The target is a HutD family protein from Xanthomonadales, possibly a single domain of it: MLSIQAIPRNAQRDEPWANGAGSTTVILREPDTAEWRIRISVARVEKEGPFSELPGTRRTLVPLDAPMTLRFPDGSARTAARFGALHFDGAPAPTGLLPEGPTRDFNLMLRGDAQGKALPRTLVDSMLLPIESGLRWLVYLDSGRAVLRAGGVQELGLNPHDAALVVPSGDAPRILIEGAGEIVLVKLYA

The starting design is a 64-residue minibinder: REHYIVHAYSKGGKALLILTAVDKDRAVAWLLERLQGKGAEVTEEMLRELLRDARPGEDTHIRV

The site centres on an exposed strand of the target, S126 to L129, and the loops beside it. The binder's second strand pairs with it, making backbone hydrogen bonds from I18 and T20. Its first helix lays W30 and R34 over target L128, while binder R1 and H3 reach toward target E132, K187 and Y189. Salt bridges join binder E33, R34, K38 and D59 to target R174, E178, D125 and R121, respectively.

All structures and effects described here come from computation, with nothing measured in a laboratory. Each trial mutates the best design so far, called the parent, and is compared with it.

Trial 1 makes I18V, and predicted binding is weaker. In the parent, I18 pairs its backbone with target S126 and L128 and rests its side chain against target M127. Valine also suits a strand but is one carbon smaller, so it may cover the methionine less well. The variant cannot be placed reliably on the target, which leaves that explanation unconfirmed.

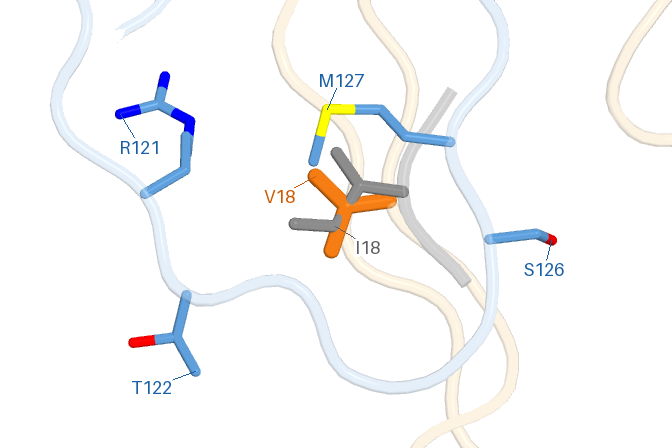
Binder mutation I18V beside target R121, T122, S126 and M127, with the old side chain gray, the new one orange and target residues blue. These views use one predicted model apiece and draw its polar contacts as dashes; the description keeps to bonds found in a majority of the models.

With D59L in trial 2, the modelled interface deteriorates. D59 lies in a binder loop and forms a salt bridge with target R121. Leucine has a similar branched shape but no charge, so losing that pairing is the likely cause, although the variant's position on the target is uncertain.

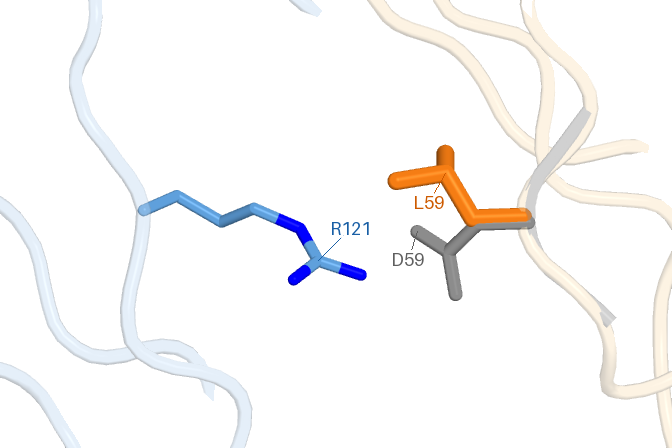
D59L near target R121, with the variant overlaid on the parent's pose.

Trial 3, H3Q+K38R, gives weaker predicted binding. The parent's H3 lies against target P130 and K187 and hydrogen bonds to E132 and K187, while K38 on the binder helix pairs with target D125. Glutamine can still form hydrogen bonds and arginine keeps the positive charge, but both change shape and reach. No dependable structure emerges, and the two effects cannot be separated.

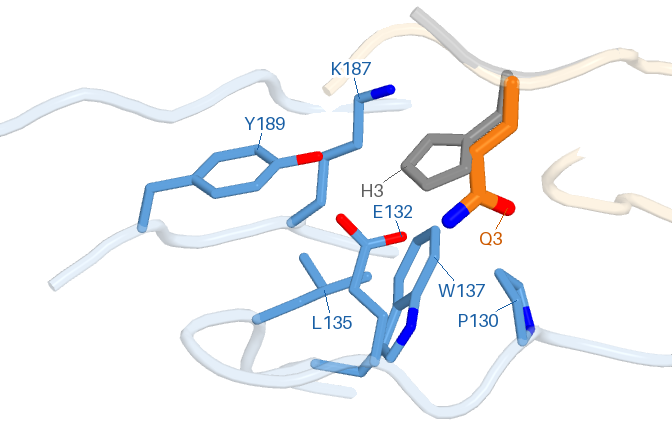
H3Q overlaid on the parent's pose, among target P130, E132, W137 and K187.

Trial 4 combines I18Q+R26Q, and the modelled interface improves greatly. Q18 retains the strand pairing and the contact with target M127, and its amide adds a hydrogen bond to the backbone of target T122. On the binder helix, R26 has no stable partner in the target, whereas Q26 just grazes target P130. Binder W30 also gains contact with target L129, and binder R34 now lies near the similarly charged target R174.

The new hydrogen bond is a plausible source of the gain, but so is removing a positive charge from a helix that faces a target arginine. Neither mutation can take the credit alone. Both are carried forward in the new parent.

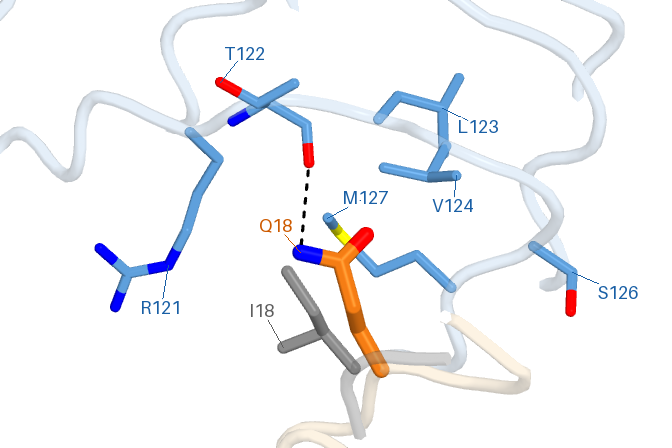
I18Q with target R121, T122, S126 and M127.

In trial 5, A15P+W30Y makes predicted binding much weaker. Binder loop position 15 touches target V124 as either residue, though proline restricts the backbone. W30 spreads across target L128, L129, P130 and R174; of these, tyrosine keeps only L128, adding contact with L176 and a hydrogen bond to S126.

The surroundings rearrange too. Binder L17 and R34 lose their packing against target L128, and binder T20 leaves target W137, while binder H3, Q26 and R34 pick up other contacts. The smaller ring may seat the helix differently, but the proline could also contribute.

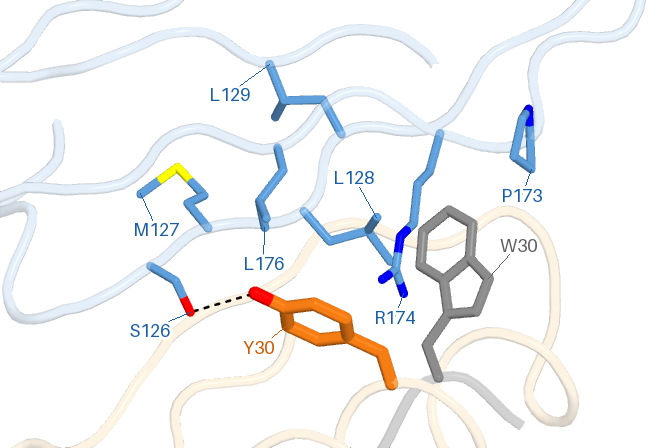
W30Y with target S126, L128, L129, R174 and L176.

The modelled interface deteriorates with R1L in trial 6. The binder's first residue makes backbone hydrogen bonds to target K187 and Y189, and leucine keeps only the one to Y189. A side chain can influence where its own backbone settles, particularly at a flexible chain end, and a hydrophobic one may sit poorly in these fairly polar surroundings.

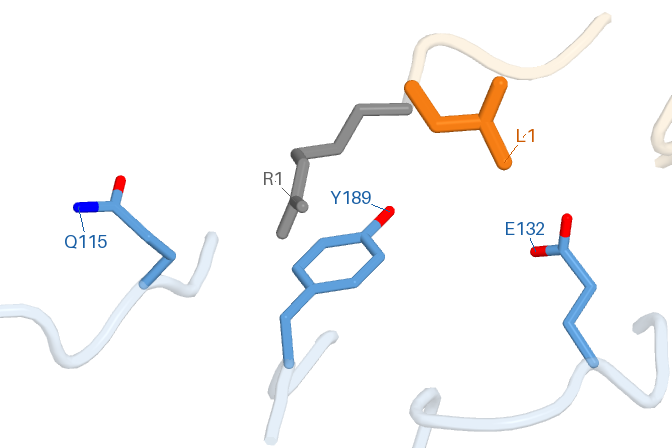
R1L beside target Q115, E132 and Y189.

Trial 7 introduces E33H, and predicted binding is much weaker. From the binder helix, E33 forms a salt bridge with target R174, whereas histidine makes no lasting contact with the target. Histidine is mostly neutral and cannot replace a carboxylate. The acid may be especially useful here because it also offsets the repulsion between binder R34 and the same target arginine.

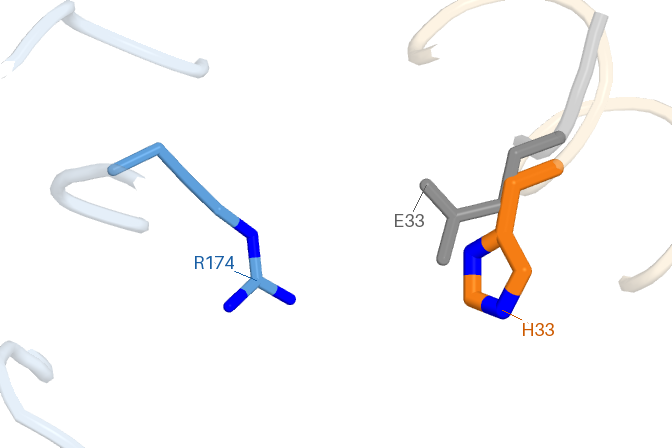
E33H and target R174.

Trial 8 pairs H3I+I5D, and the modelled interface deteriorates sharply. Isoleucine cannot supply the side-chain hydrogen bonds that H3 makes with target E132 and K187. I5, in the binder's first strand, only brushes target R121. An aspartate might attract that arginine, but it is a poor strand former and could unsettle the binder's fold. The predicted complex is too uncertain to show which change matters.

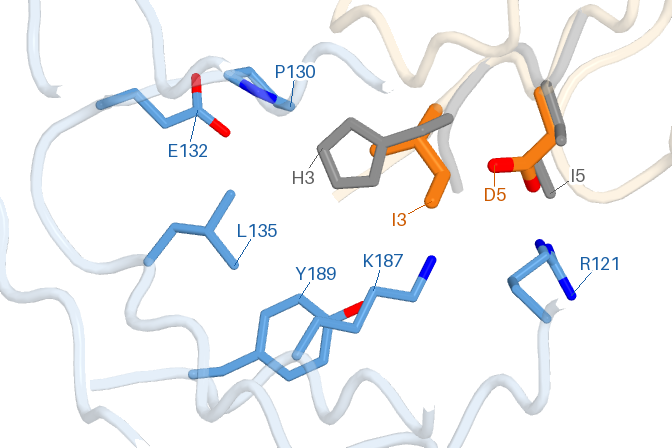
H3I+I5D with target R121, P130, E132, K187 and Y189.

W30D, in trial 9, leaves predicted binding far weaker. Aspartate still touches target L128 and R174 and even forms a salt bridge with the arginine, but the contacts with target L129 and P130 disappear. Elsewhere, binder R1 loses its backbone hydrogen bond to target Y189, and binder R34 is no longer close to target R174. The charge arrangement looks more favorable, yet it apparently cannot repay the loss of tryptophan's broad nonpolar surface.

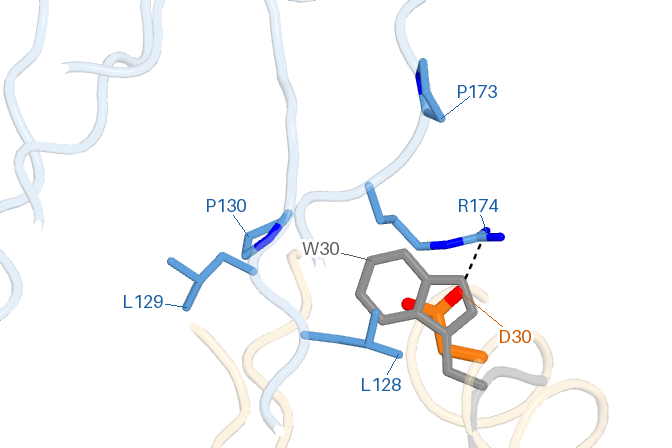
W30D among target L128, L129, P130, P173 and R174.

Trial 10 makes R1S, and predicted binding is essentially unchanged. Serine only skims target E132 and Y189, without the backbone hydrogen bonds of R1, and binder E2 loses its salt bridge with target K117. These contacts therefore seem dispensable, and a lost hydrogen bond alone does not explain R1L. A small polar residue may simply be tolerated better than leucine here. The parent keeps R1.

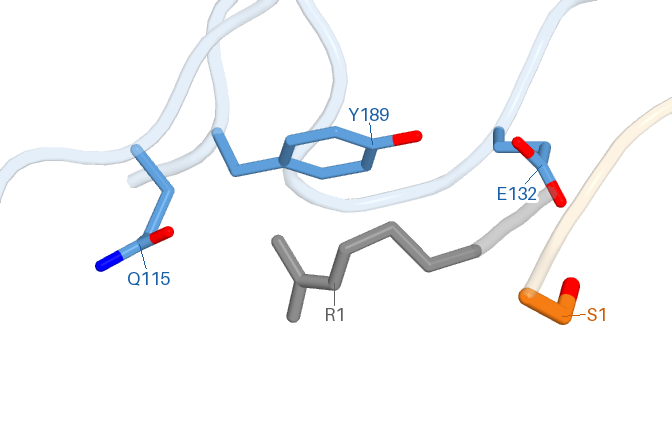
R1S beside target Q115, E132 and Y189.

With W30L in trial 11, the modelled interface deteriorates severely. Leucine is hydrophobic and comfortable in a helix, but it lacks the wide, flat ring system that spans target L128, L129, P130 and R174. The variant has no reliable bound arrangement to inspect. Taken with W30D, the result suggests that this position depends on size and shape as well as nonpolar character.

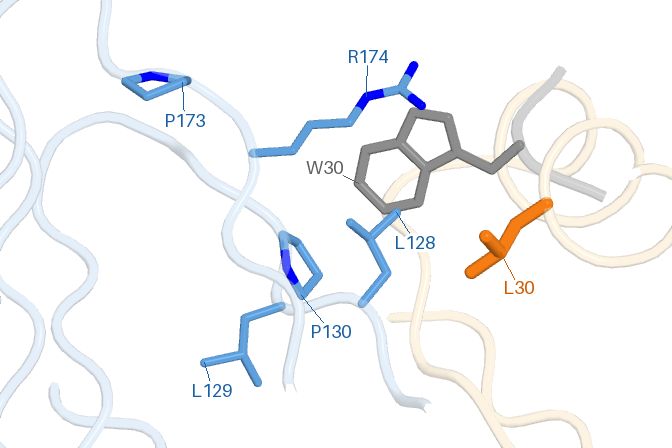
W30L among target L128, L129, P130, P173 and R174.

Trial 12 is Q18F+Q26Y, and predicted binding is much weaker. Phenylalanine cannot make the hydrogen bond from Q18 to the backbone of target T122, and tyrosine puts a bulky ring where Q26 lightly meets target P130. The binder's placement is uncertain, so this trial alone cannot assign the loss to either mutation.

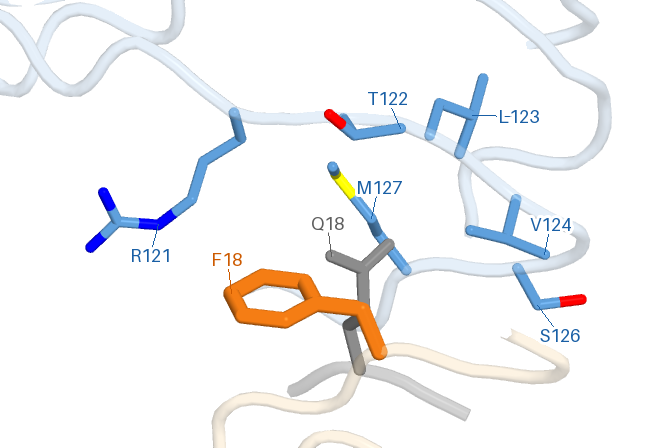
Q18F with target R121, T122, S126 and M127.

Trial 13 makes Q18F alone, and predicted binding is much stronger. F18 preserves the backbone pairing with target S126 and L128. It gives up the hydrogen bond to target T122 but lies against both R121 and M127, and aromatic rings generally pack well with arginine and methionine. Binder H3 gains contact with target P130 and W137 while losing its hydrogen bond to K187, and binder T20 lets go of target P130 and W137.

Broader packing at position 18 probably outweighs the lost polar contact, which also fits the poorer showing of the small valine. The comparison points to Q26Y as the damaging change in trial 12, at least alongside F18. The new parent carries F18 and Q26.

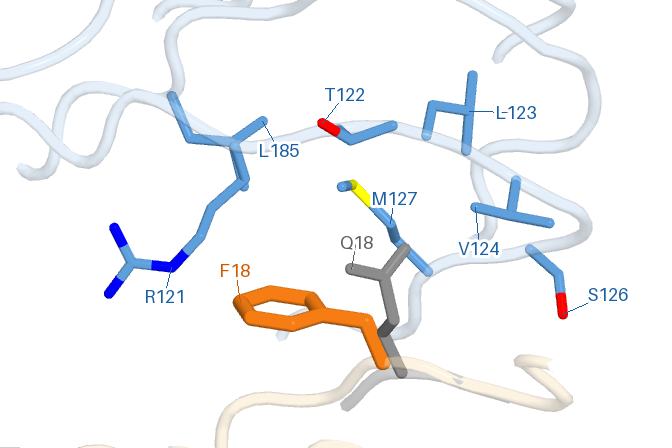
Q18F with target R121, T122, M127 and L185.

In trial 14, L19D causes the modelled interface to deteriorate greatly. L19, in the binder's pairing strand, sits against target L128. Aspartate still touches that residue and hydrogen bonds to its backbone, but binder L17 loses contact with target S126 and L128, and binder H3 leaves target W137. New hydrogen bonds from binder H3 and R34 to target K187 and S126, respectively, do not compensate. The likely cost is partly burying a charge beside a leucine, perhaps together with a less stable strand.

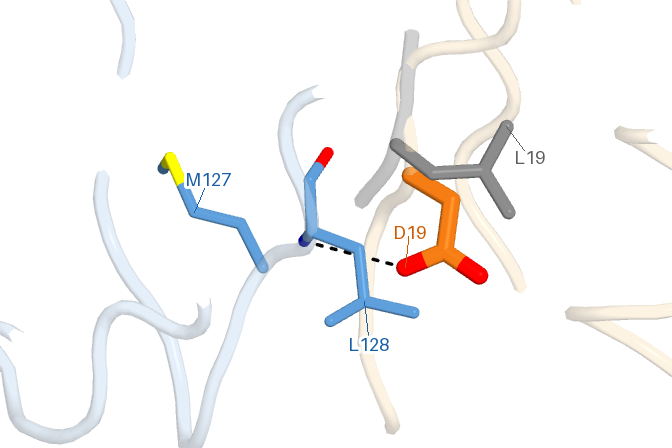
L19D next to target M127 and L128.

Predicted binding is far weaker for W30Q+K38H in trial 15. Glutamine removes the large ring over target L128 and P130, and histidine is unlikely to sustain the salt bridge from K38 to target D125. The variant's contacts cannot be read with confidence. Earlier results at position 30 make W30Q a strong suspect, but the share due to K38H is unknown.

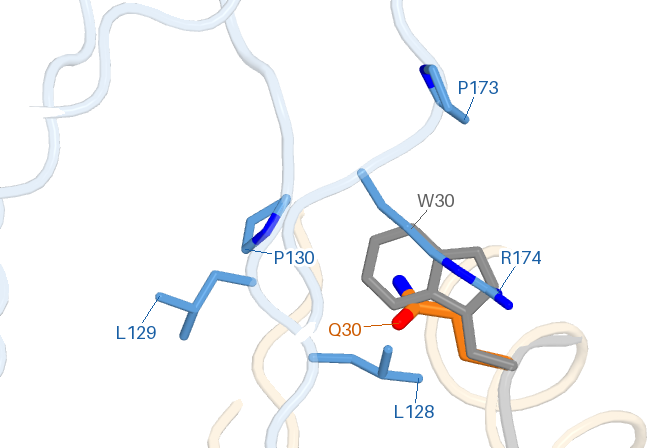
W30Q overlaid on the parent's pose, with target L128, L129, P130 and R174.

Trial 16 brings L16K, and the modelled interface deteriorates. L16, in the binder's second strand, makes only glancing contact with target D125 and S126. Lysine might be expected to pair with the aspartate, but it settles against target V124 instead, and binder A15 loses its own contact with that valine. The mutation seems to trade away a small nonpolar contact without gaining a salt bridge.

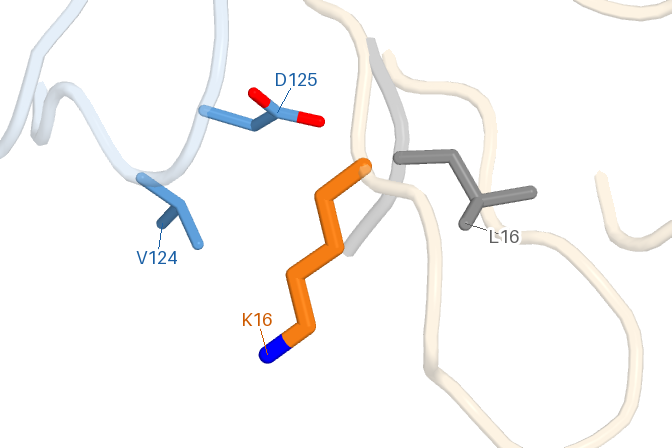
L16K beside target V124 and D125.

R34L in trial 17 yields weaker predicted binding. R34 on the binder helix touches target L128 and pairs with target E178, though it also lies near the positive target R174. Leucine keeps the L128 contact and removes both the attraction and the repulsion. The outcome suggests that the salt bridge is worth more than the nearby like charge costs.

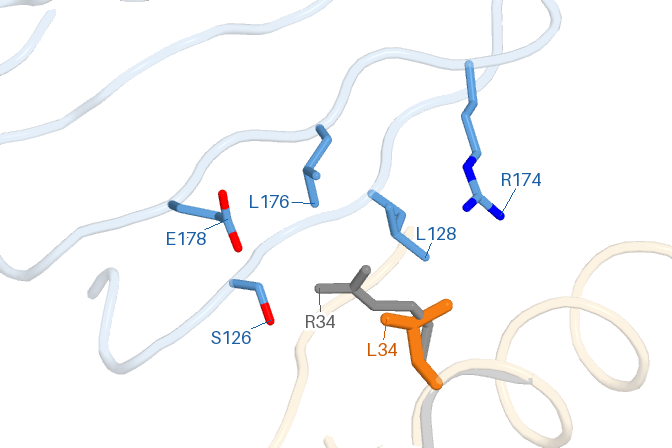
R34L with target L128, R174, L176 and E178.

Trial 18 makes H3Y, and the modelled interface deteriorates sharply. H3 fits against target P130, W137 and K187 and hydrogen bonds to E132. Tyrosine keeps all of these, adds packing against target E132 and L135, and hydrogen bonds to target Y189. The contacts do not explain the loss, and they show that touching more of the target need not improve a prediction.

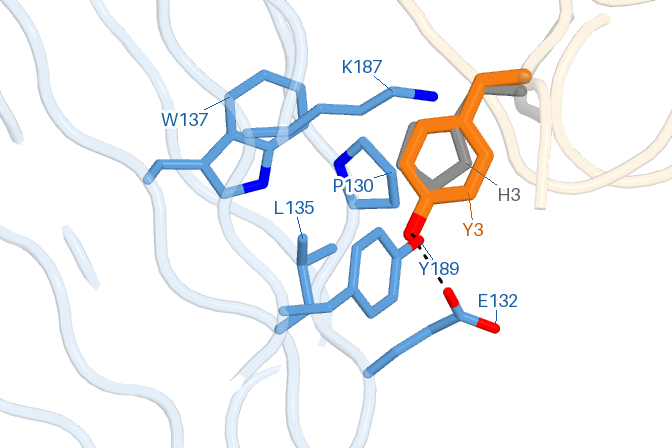
H3Y among target P130, E132, L135, W137, K187 and Y189.

The best design overall comes from trial 13. It differs from the start by I18F+R26Q, and its predicted binding is much stronger, with a confidently modelled interface.

Its sequence is: REHYIVHAYSKGGKALLFLTAVDKDQAVAWLLERLQGKGAEVTEEMLRELLRDARPGEDTHIRV

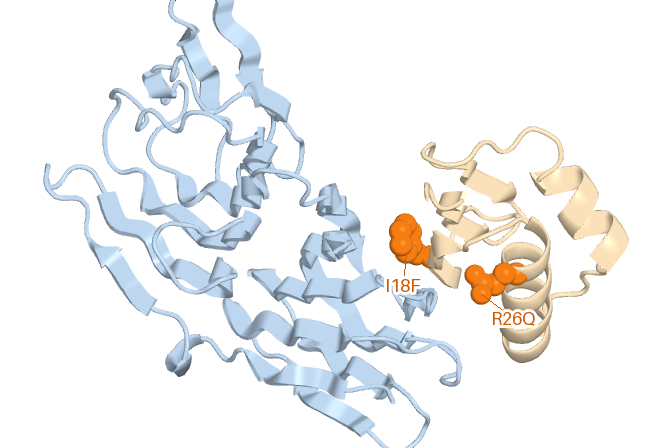
The whole final complex, with the target pale blue, the binder pale orange and the changed side chains, F18 and Q26, as orange spheres.

For this target, the predictions favor a binder strand that pairs with target S126 and L128 through the backbone at positions 18 and 20, surrounded by nonpolar packing. Phenylalanine does best among the residues tried at binder position 18, where it covers target R121 and M127. Leucine at 19 and tryptophan at 30 cover target L128, with the tryptophan extending to L129, P130 and R174. Around this core, the models favor complementary charges: acids at binder positions 33 and 59 for target R174 and R121, and arginine at 34 for target E178. Binder K38 pairs with target D125, though its contribution is never isolated.

Histidine is the preferred residue among those tried at binder position 3, while position 1 tolerates serine better than leucine. The predictions argue against smaller side chains at 30, an acid at 19, lysine at 16, tyrosine at 3, and tyrosine at 26 alongside F18. They also discourage giving up the packing around target L128 in exchange for an extra hydrogen bond or salt bridge.